# Side-chain changes in an antibody Fv modelled against a peptidylprolyl isomerase

The starting design is an antibody Fv that sits over the C-terminal end of a peptidylprolyl isomerase sequence from Paramormyrops kingsleyae, mainly through CDR-H2. All structures and binding outcomes here are computed rather than measured.

Target: DTVVLQDLALGEGRGVERGDSLEVSYTGYLLQNHVFDSTHGRGKPLRLRLGAGKAVKGLEEGILGLQKGGRRLLVVPPCLGYGSQGIPNLVPANSTLIFETSIGLESTSISILHFIHLLDAFIQSILW

Starting design: VH: EVQLVQSGAEVKKPGESLKISCKGSGYNFPKLPVGWVRQMPGKGLEWMGIIKALFNLIRYSPSFQGQVTISADKSISTAYLQWSSLKASDTAMYYCARTTSNPTTLALWGRGTLVTVSS VL: QSVLTQPPSVSGAPGQRVTISCTGSSSNIGGGNEVHWYQQLPGTAPKLLIYGNNKRPSGVPDRFSGSKSGTSASLAITGLQAEDEADYYCQSNDDNYLPDLVFGTGTKVTVL

Structure prediction before any mutation:
Amino acid sequence: DTVVLQDLALGEGRGVERGDSLEVSYTGYLLQNHVFDSTHGRGKPLRLRLGAGKAVKGLEEGILGLQKGGRRLLVVPPCLGYGSQGIPNLVPANSTLIFETSIGLESTSISILHFIHLLDAFIQSILW
Amino acid sequence: EVQLVQSGAEVKKPGESLKISCKGSGYNFPKLPVGWVRQMPGKGLEWMGIIKALFNLIRYSPSFQGQVTISADKSISTAYLQWSSLKASDTAMYYCARTTSNPTTLALWGRGTLVTVSS
Amino acid sequence: QSVLTQPPSVSGAPGQRVTISCTGSSSNIGGGNEVHWYQQLPGTAPKLLIYGNNKRPSGVPDRFSGSKSGTSASLAITGLQAEDEADYYCQSNDDNYLPDLVFGTGTKVTVL
Repeated sequence: DTVVLQDLALGEGRGVERGDSLEVSYTGYLLQNHVFDSTHGRGKPLRLRLGAGKAVKGLEEGILGLQKGGRRLLVVPPCLGYGSQGIPNLVPANSTLIFETSIGLESTSISILHFIHLLDAFIQSILW
Repeated sequence: EVQLVQSGAEVKKPGESLKISCKGSGYNFPKLPVGWVRQMPGKGLEWMGIIKALFNLIRYSPSFQGQVTISADKSISTAYLQWSSLKASDTAMYYCARTTSNPTTLALWGRGTLVTVSS
Repeated sequence: QSVLTQPPSVSGAPGQRVTISCTGSSSNIGGGNEVHWYQQLPGTAPKLLIYGNNKRPSGVPDRFSGSKSGTSASLAITGLQAEDEADYYCQSNDDNYLPDLVFGTGTKVTVL
């Protein structure tokens, strides 16, 4: 199983590499467009060292090569997400996860993806 | 060799359950959808539904929603079509077919599984 | 609409041209969705013949061609040969974003 990714906007410079320490902004969705987690709601990015296992495997794999200023959509199969256990009351067992990701702080990403009917059609075209 | 191998012919009585299989080999099974197509004796092709095992995504034709269950087991690269209670009208040839990277194009077909349901 | 309409049969003599129509609606072919064609020789599984309206897979002779216009599509067979005697199905999908497939009713081609 692999993460499926789609760059929504390209950035510049050297992309993220394994071992980098970085800050990641994201919104995570279940397939029904239900937000299960967001750095934007907490008001600060997730700080991590890539490869240390701080984020789900699919998120860490999916942001490899992501450039500053870029935005990337990730579709994460359950085995690279929270698996058969999920997260009680938050992420059901065997859930596919969708992440919109960027490096550092991102001011506008969650509202655009959450509220546009074209986003649902766009997500379906990526899934299949 | 890239192929779909379907389970053997079945002779069943009304009311019995049945699960037929379609094993994909030679490609990344979870990544490409597998569809199921019914062909009743002397009739045309009917799309029943489709599964993308990678994300456990399933779509059914409205004519078959609630009538059959489509599933897959990624660990053995196998898709399934299943009835809980067969009817005589289920007598047909059942094909599985895999898409290309375009999920609407059925490029690779199994040889079919003949299901005969009679009392 | 959950089916594409094809003539039940067409026929031609060897060497002639035959065409098979495939009529859909705004929800499938007319919505910008591609049309694919399958050939089913007697006693065999269907085989992809034309995809993406007009493209031929490797091994399909160039005497088979497809086209699409509006809510309809057409398969043409030129230089008709005895081995072309088979059932032919068009296929599209109902939604632009979902793999909700729709088959045609099928056309038997008879070589006289």

Numbering is sequential along each chain; H: and L: mark the binder's heavy and light chains, and unprefixed residues belong to the target.

Target Trp128 is surrounded by H:Pro33, H:Ile50, H:Lys52, H:Leu57, H:Arg59, H:Pro103 and L:Pro99. Nearby, H:Leu54 and H:Phe55 cover a patch around Pro77, H:Lys74 forms a salt bridge with Asp1, and L:Tyr97 and L:Leu98 meet Ala121 and Gln124, respectively.

## H:Leu57Ile, H:Pro103Gly and L:Pro99Ser

Put simply, H:Leu57Ile, H:Pro103Gly and L:Pro99Ser are predicted to make the binder stick far less tightly than the starting design. All three original residues touch Trp128, and the mutant cannot be placed reliably. Losing both proline rings may remove nonpolar surface and loosen the loops.

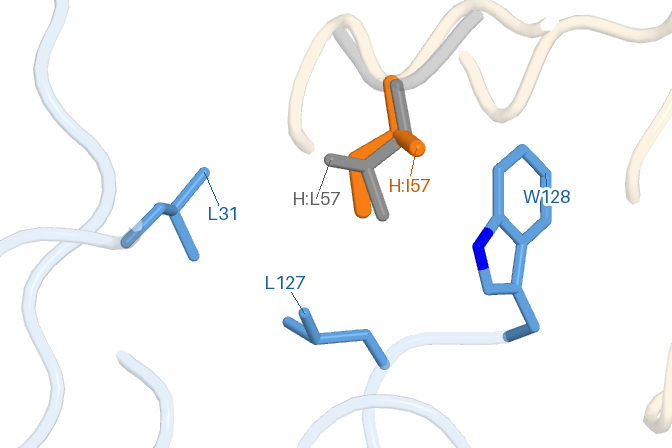
H:Leu57Ile is overlaid on the earlier pose, with the old side chain gray, the new one orange, and target Leu31, Leu127 and Trp128 blue. Throughout, dashed lines are the polar contacts of just the one model drawn; the text goes by what most predictions agree on, which may be fewer bonds.

## H:Leu54Tyr and H:Phe55Trp

After H:Leu54Tyr and H:Phe55Trp, the binder shows a predicted gain in affinity over the starting design. The tyrosine keeps the contacts with Asp1 and Pro77 and adds a hydrogen bond to the Thr2 backbone. The tryptophan retains Val4, Val75, Pro77, Thr96 and Leu127, reaches Val76, and hydrogen-bonds to the Leu127 backbone, while its own backbone bonds to Thr96.

Larger rings bearing polar groups probably suit this nonpolar patch edged with exposed backbone, though neither change can be credited alone. L:Tyr97 loses its contact with Ala121. Both changes are carried forward.

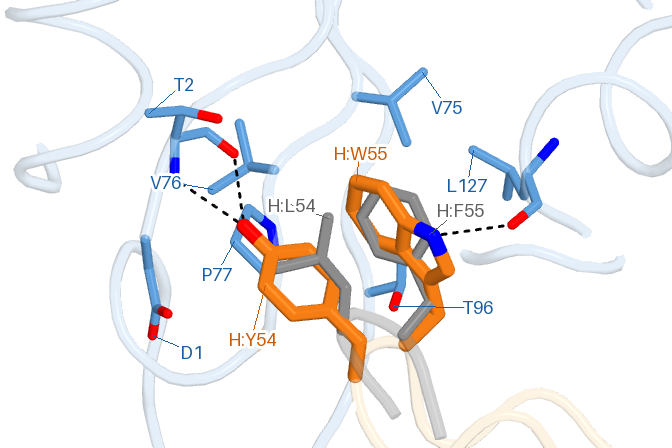
H:Leu54Tyr and H:Phe55Trp appear with target Asp1, Thr2, Val76, Pro77, Thr96 and Leu127.

## H:Ile50Asp, H:Ile51Phe and H:Leu57Met

Swapping in H:Ile50Asp, H:Ile51Phe and H:Leu57Met is expected to leave a much weaker binder than the best design so far. H:Ile50 and H:Leu57 lie against Trp128, which H:Ile51 only grazes. No dependable pose emerges; burying a carboxylate beside the indole is one plausible cost.

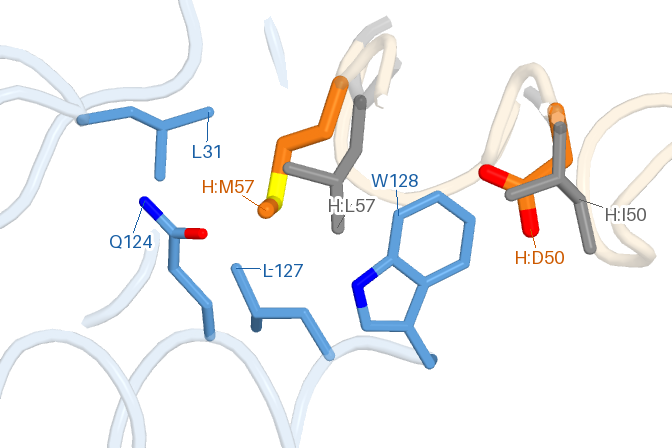
H:Leu57Met and H:Ile50Asp are overlaid on the earlier pose near target Leu127 and Trp128.

## H:Lys52Asp and H:Pro103Met

In the modelled complex, H:Lys52Asp with H:Pro103Met is strongly affinity-reducing. The lysine hydrogen-bonds to the backbone of Leu127 and Trp128, a donor role that aspartate cannot fill. Methionine might also crowd Trp128 where the proline fits, but the mutant's placement is uncertain.

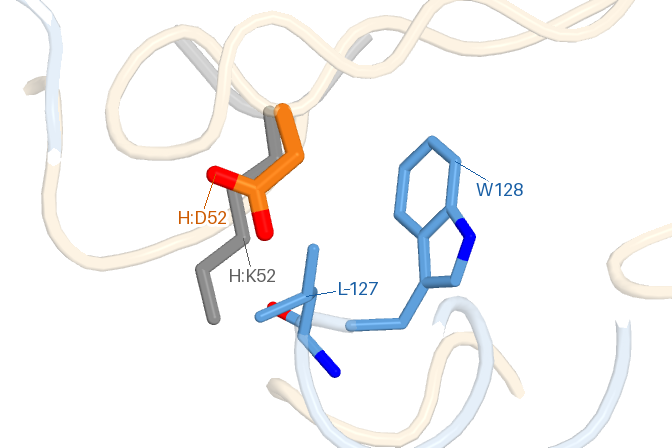
H:Lys52Asp is overlaid on the earlier pose beside target Leu127 and Trp128.

## H:Trp55Phe and L:Leu98Gly

H:Trp55Phe and L:Leu98Gly are predicted to make the binder hold far less tightly. Phenylalanine lacks the indole NH that can bond to Leu127, and glycine removes the side chain resting on Gln124. With no trustworthy pose, either loss could be responsible.

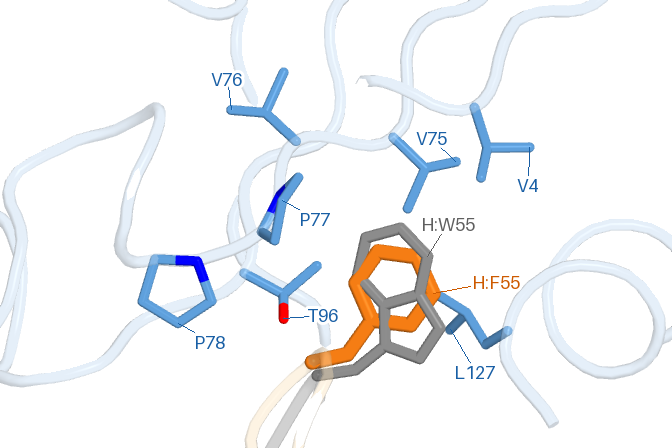
H:Trp55Phe is shown among target Val4, Val75, Pro77, Thr96 and Leu127.

## H:Trp55Leu and H:Leu57Ile

After H:Trp55Leu and H:Leu57Ile, computed affinity falls far below that of the best design so far. Both original residues contact Leu127, and the new arrangement is unresolved. Leucine probably covers too little of the patch that tryptophan spans.

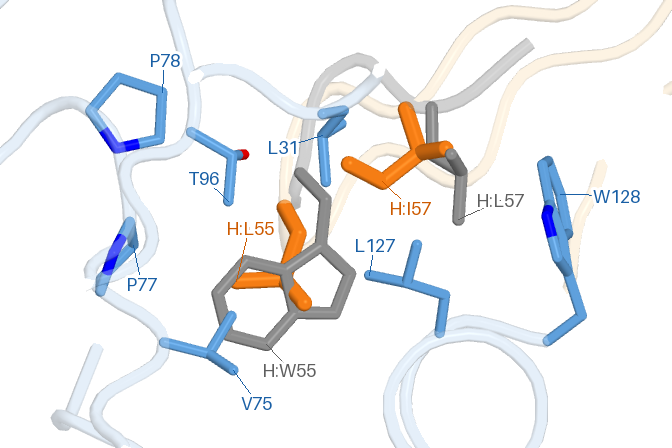
H:Trp55Leu and H:Leu57Ile appear with target Val75, Pro77, Leu127 and Trp128.

## H:Ile51Val, H:Lys52Glu and H:Ile58Val

Introducing H:Ile51Val, H:Lys52Glu and H:Ile58Val leaves a much weaker predicted binder, without a settled pose. The isoleucines only brush Trp128, so suspicion falls on replacing the lysine's backbone hydrogen bonds with another acid, although that change is not isolated.

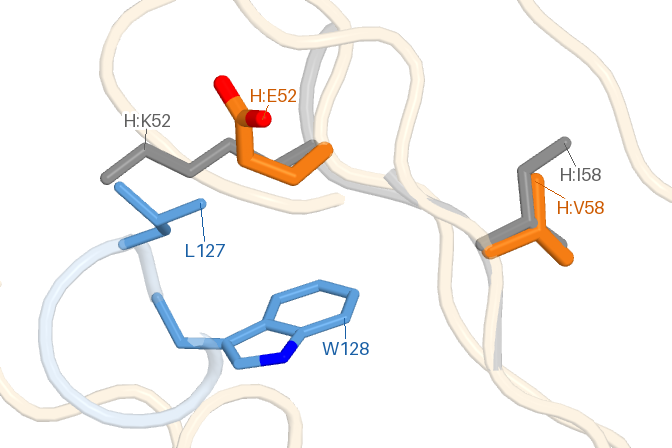
H:Lys52Glu and H:Ile58Val are laid onto the earlier pose near target Leu127 and Trp128.

## H:Ile50Val, H:Leu57Phe and L:Leu98Asn

For the modelled complex, combining H:Ile50Val, H:Leu57Phe and L:Leu98Asn sharply reduces affinity. One wall around Trp128 shrinks, another grows, and the residue against Gln124 turns polar. The fit may be spoiled, though the new contacts cannot be established.

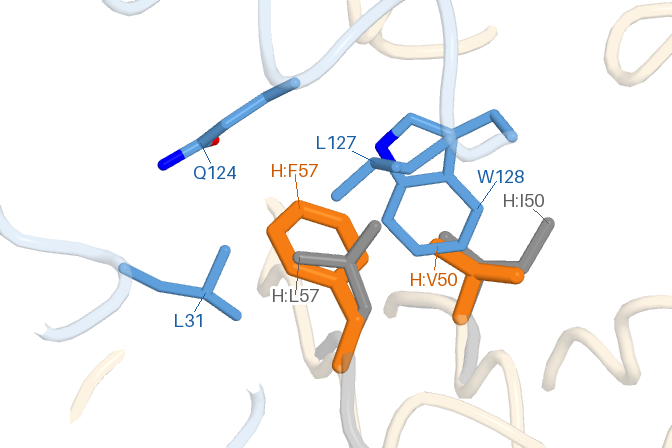
H:Leu57Phe and H:Ile50Val are overlaid on the earlier pose with target Gln124, Leu127 and Trp128.

## H:Trp55Val and L:Tyr97Leu

In short, H:Trp55Val and L:Tyr97Leu greatly loosen the predicted grip, leaving no reliable pose. L:Tyr97 has no persistent contact at this stage, so the likelier cause is valine's inability to span the surface from Val4 to Leu127.

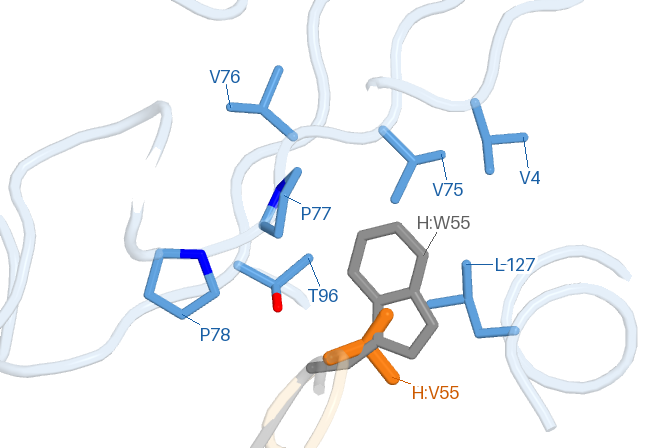
H:Trp55Val is laid onto the earlier pose among target Val4, Pro77, Thr96 and Leu127.

## H:Ile50Val and L:Pro99Tyr

After H:Ile50Val and L:Pro99Tyr, the binder shows a large predicted loss in affinity. Both positions line the Trp128 pocket. Valine may leave a gap and tyrosine may intrude, but the mutant's geometry is too uncertain to tell.

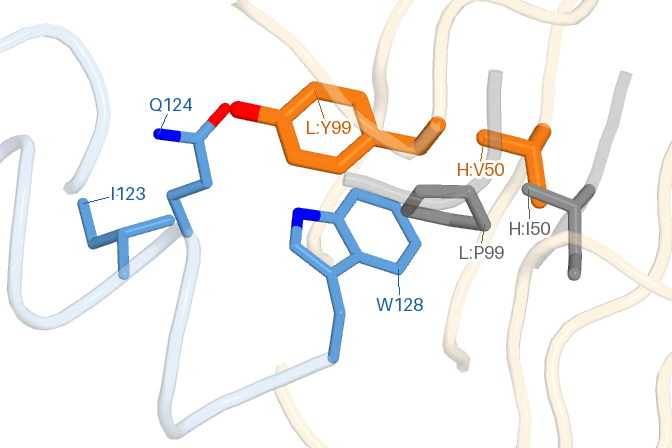
L:Pro99Tyr and H:Ile50Val appear with target Ile123, Gln124 and Trp128.

## H:Pro30Ala, H:Leu57Ile and H:Ile58Arg

Swapping in H:Pro30Ala, H:Leu57Ile and H:Ile58Arg yields a stronger predicted binder than the best design so far. Isoleucine meets Leu127 and Trp128 as leucine does, H:Arg58 still only skims Trp128, and H:Ala30, like the proline, makes no lasting contact. H:Lys52 even loses its hydrogen bond to Trp128, so the contacts do not explain the gain.

All three changes are carried forward. H:Ile57 is tolerated here, suggesting that its companions drive the earlier losses.

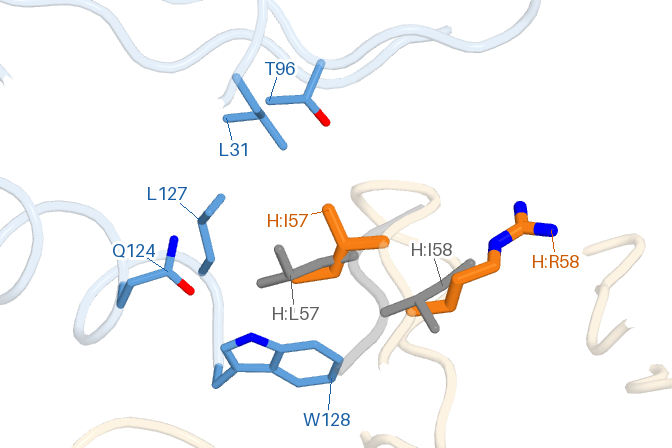
H:Leu57Ile and H:Ile58Arg are shown with target Leu31, Leu127 and Trp128.

## H:Trp55Leu and H:Ile57Arg

In the computed complex, H:Trp55Leu with H:Ile57Arg is heavily affinity-reducing. The indole is removed and a charge replaces nonpolar packing against Leu127 and Trp128. Either could account for the absence of a credible pose.

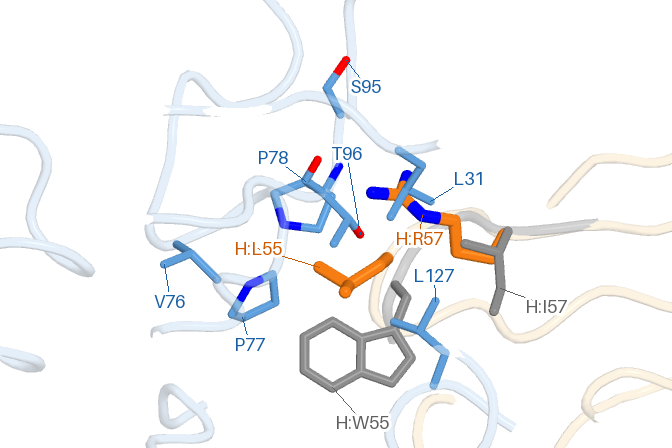
H:Trp55Leu and H:Ile57Arg are overlaid on the earlier pose near target Pro77, Thr96 and Leu127.

## H:Asn56Asp and H:Arg58Ile

H:Asn56Asp and H:Arg58Ile are expected to make the binder stick far less tightly. In the best design so far, H:Asn56 rests on Asn94 and hydrogen-bonds to its backbone; aspartate lacks the amide donor that probably makes this bond. Reverting H:Arg58, at the edge of Trp128, may also matter, and the mutant has no well-defined pose.

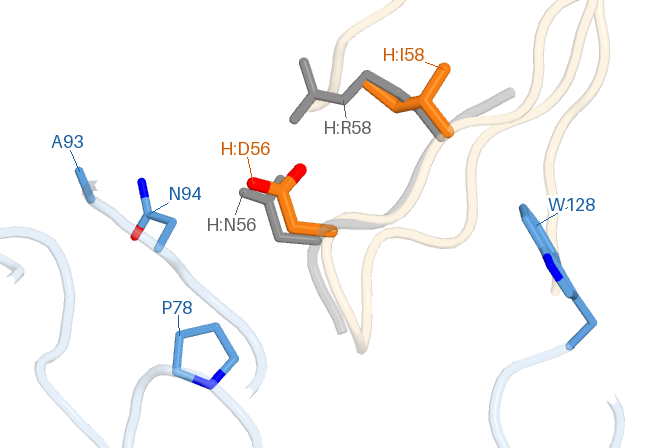
H:Asn56Asp and H:Arg58Ile appear with target Pro78, Ala93, Asn94 and Trp128.

## H:Tyr54Arg and H:Ile57Phe

After H:Tyr54Arg and H:Ile57Phe, predicted affinity drops steeply and the binding geometry is undetermined. Arginine could in principle pair with Asp1, but it sacrifices the ring on Pro77 and the hydroxyl near Thr2. Phenylalanine may again be too bulky beside Leu127 and Trp128.

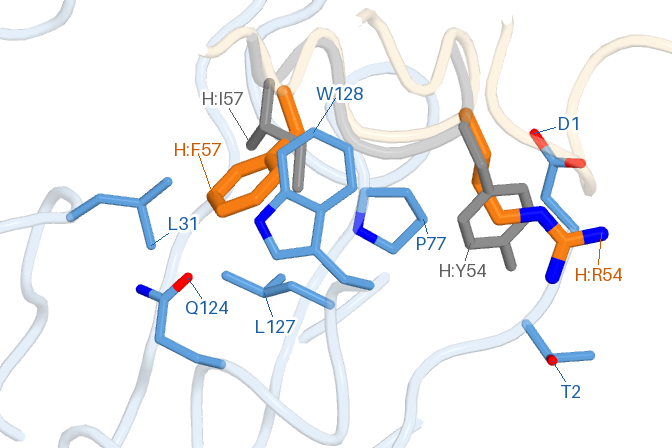
H:Ile57Phe and H:Tyr54Arg are laid onto the earlier pose with target Asp1, Pro77, Leu127 and Trp128.

## L:Asp94Glu and L:Tyr97Lys

Introducing L:Asp94Glu and L:Tyr97Lys is predicted to leave a stronger binder than the best design so far. The tyrosine only brushes Ala121, Gln124 and Trp128, while the aspartate and both new residues lack stable target contacts. Direct contacts therefore offer no explanation. Both changes are carried forward.

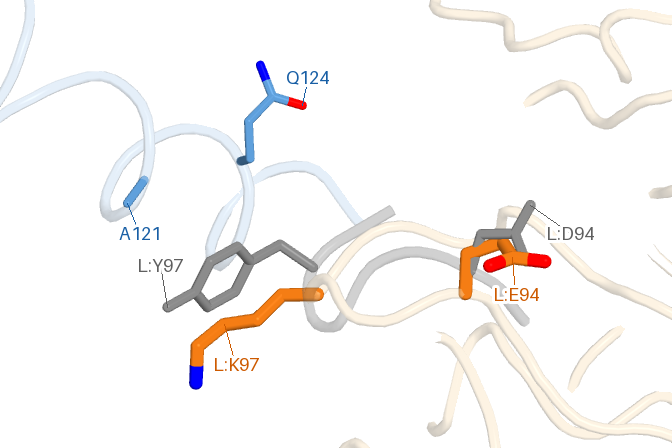
L:Tyr97Lys and L:Asp94Glu are shown with target Ala121 and Gln124.

## H:Tyr54His and H:Arg58Lys

For the modelled complex, H:Tyr54His with H:Arg58Lys is affinity-reducing. Histidine keeps Pro77 but loses the Asp1 contact and the Thr2 hydrogen bond, while lysine grazes Trp128 much as arginine does. Histidine's shorter reach is the likelier cause.

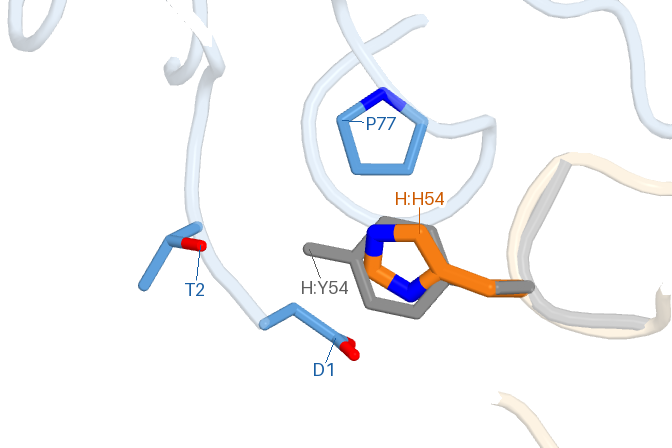
H:Tyr54His appears beside target Asp1, Thr2 and Pro77.

## H:Trp55Phe and H:Asn56Asp

Put simply, H:Trp55Phe and H:Asn56Asp make predicted binding far weaker. Phenylalanine keeps Val75, Pro77, Thr96 and Leu127 but loses Val4, Val76 and the hydrogen bond to Leu127. Aspartate gives up the Asn94 hydrogen bond and only skims Pro78 and Asn94. A new contact between L:Lys97 and Ala121 evidently does not compensate.

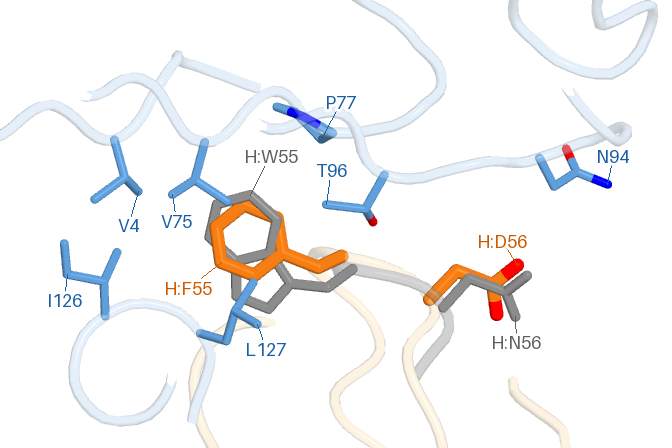
H:Trp55Phe and H:Asn56Asp are shown with target Val4, Pro77, Asn94, Thr96 and Leu127.

## The final design and what the target favors

The best design overall carries H:Pro30Ala, H:Leu54Tyr, H:Phe55Trp, H:Leu57Ile, H:Ile58Arg, L:Asp94Glu and L:Tyr97Lys. It is predicted to bind far better than the starting design, with a confidently modelled interface.

Final design: VH: EVQLVQSGAEVKKPGESLKISCKGSGYNFAKLPVGWVRQMPGKGLEWMGIIKAYWNIRRYSPSFQGQVTISADKSISTAYLQWSSLKASDTAMYYCARTTSNPTTLALWGRGTLVTVSS VL: QSVLTQPPSVSGAPGQRVTISCTGSSSNIGGGNEVHWYQQLPGTAPKLLIYGNNKRPSGVPDRFSGSKSGTSASLAITGLQAEDEADYYCQSNEDNKLPDLVFGTGTKVTVL

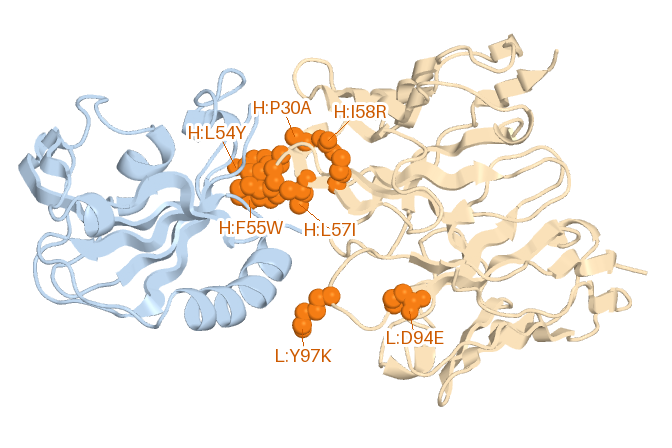
The whole final complex shows the target in pale blue, the binder in pale orange and the changed side chains as orange spheres.

The predictions favor a CDR-H2 that combines packing with hydrogen bonds to the target's backbone. That means large aromatics with donors at H:Tyr54 and H:Trp55, reaching Thr2 and Leu127, a neutral amide at H:Asn56 for Asn94, and a positively charged donor at H:Lys52 for Leu127. They also favor a snug nonpolar lining for Trp128 from H:Pro33, H:Ile50, H:Ile57, H:Pro103 and L:Pro99, with H:Arg59 alongside. L:Leu98 on Gln124 and H:Lys74 on Asp1 complete the interface.

The predictions disfavor acids in place of H:Ile50, H:Lys52 or H:Asn56, smaller residues at H:Trp55, aromatic or charged ones at H:Ile57, and replacement of H:Tyr54, L:Leu98 or the CDR3 prolines against Trp128. Because every mutant combines changes, these preferences for single positions remain inferences.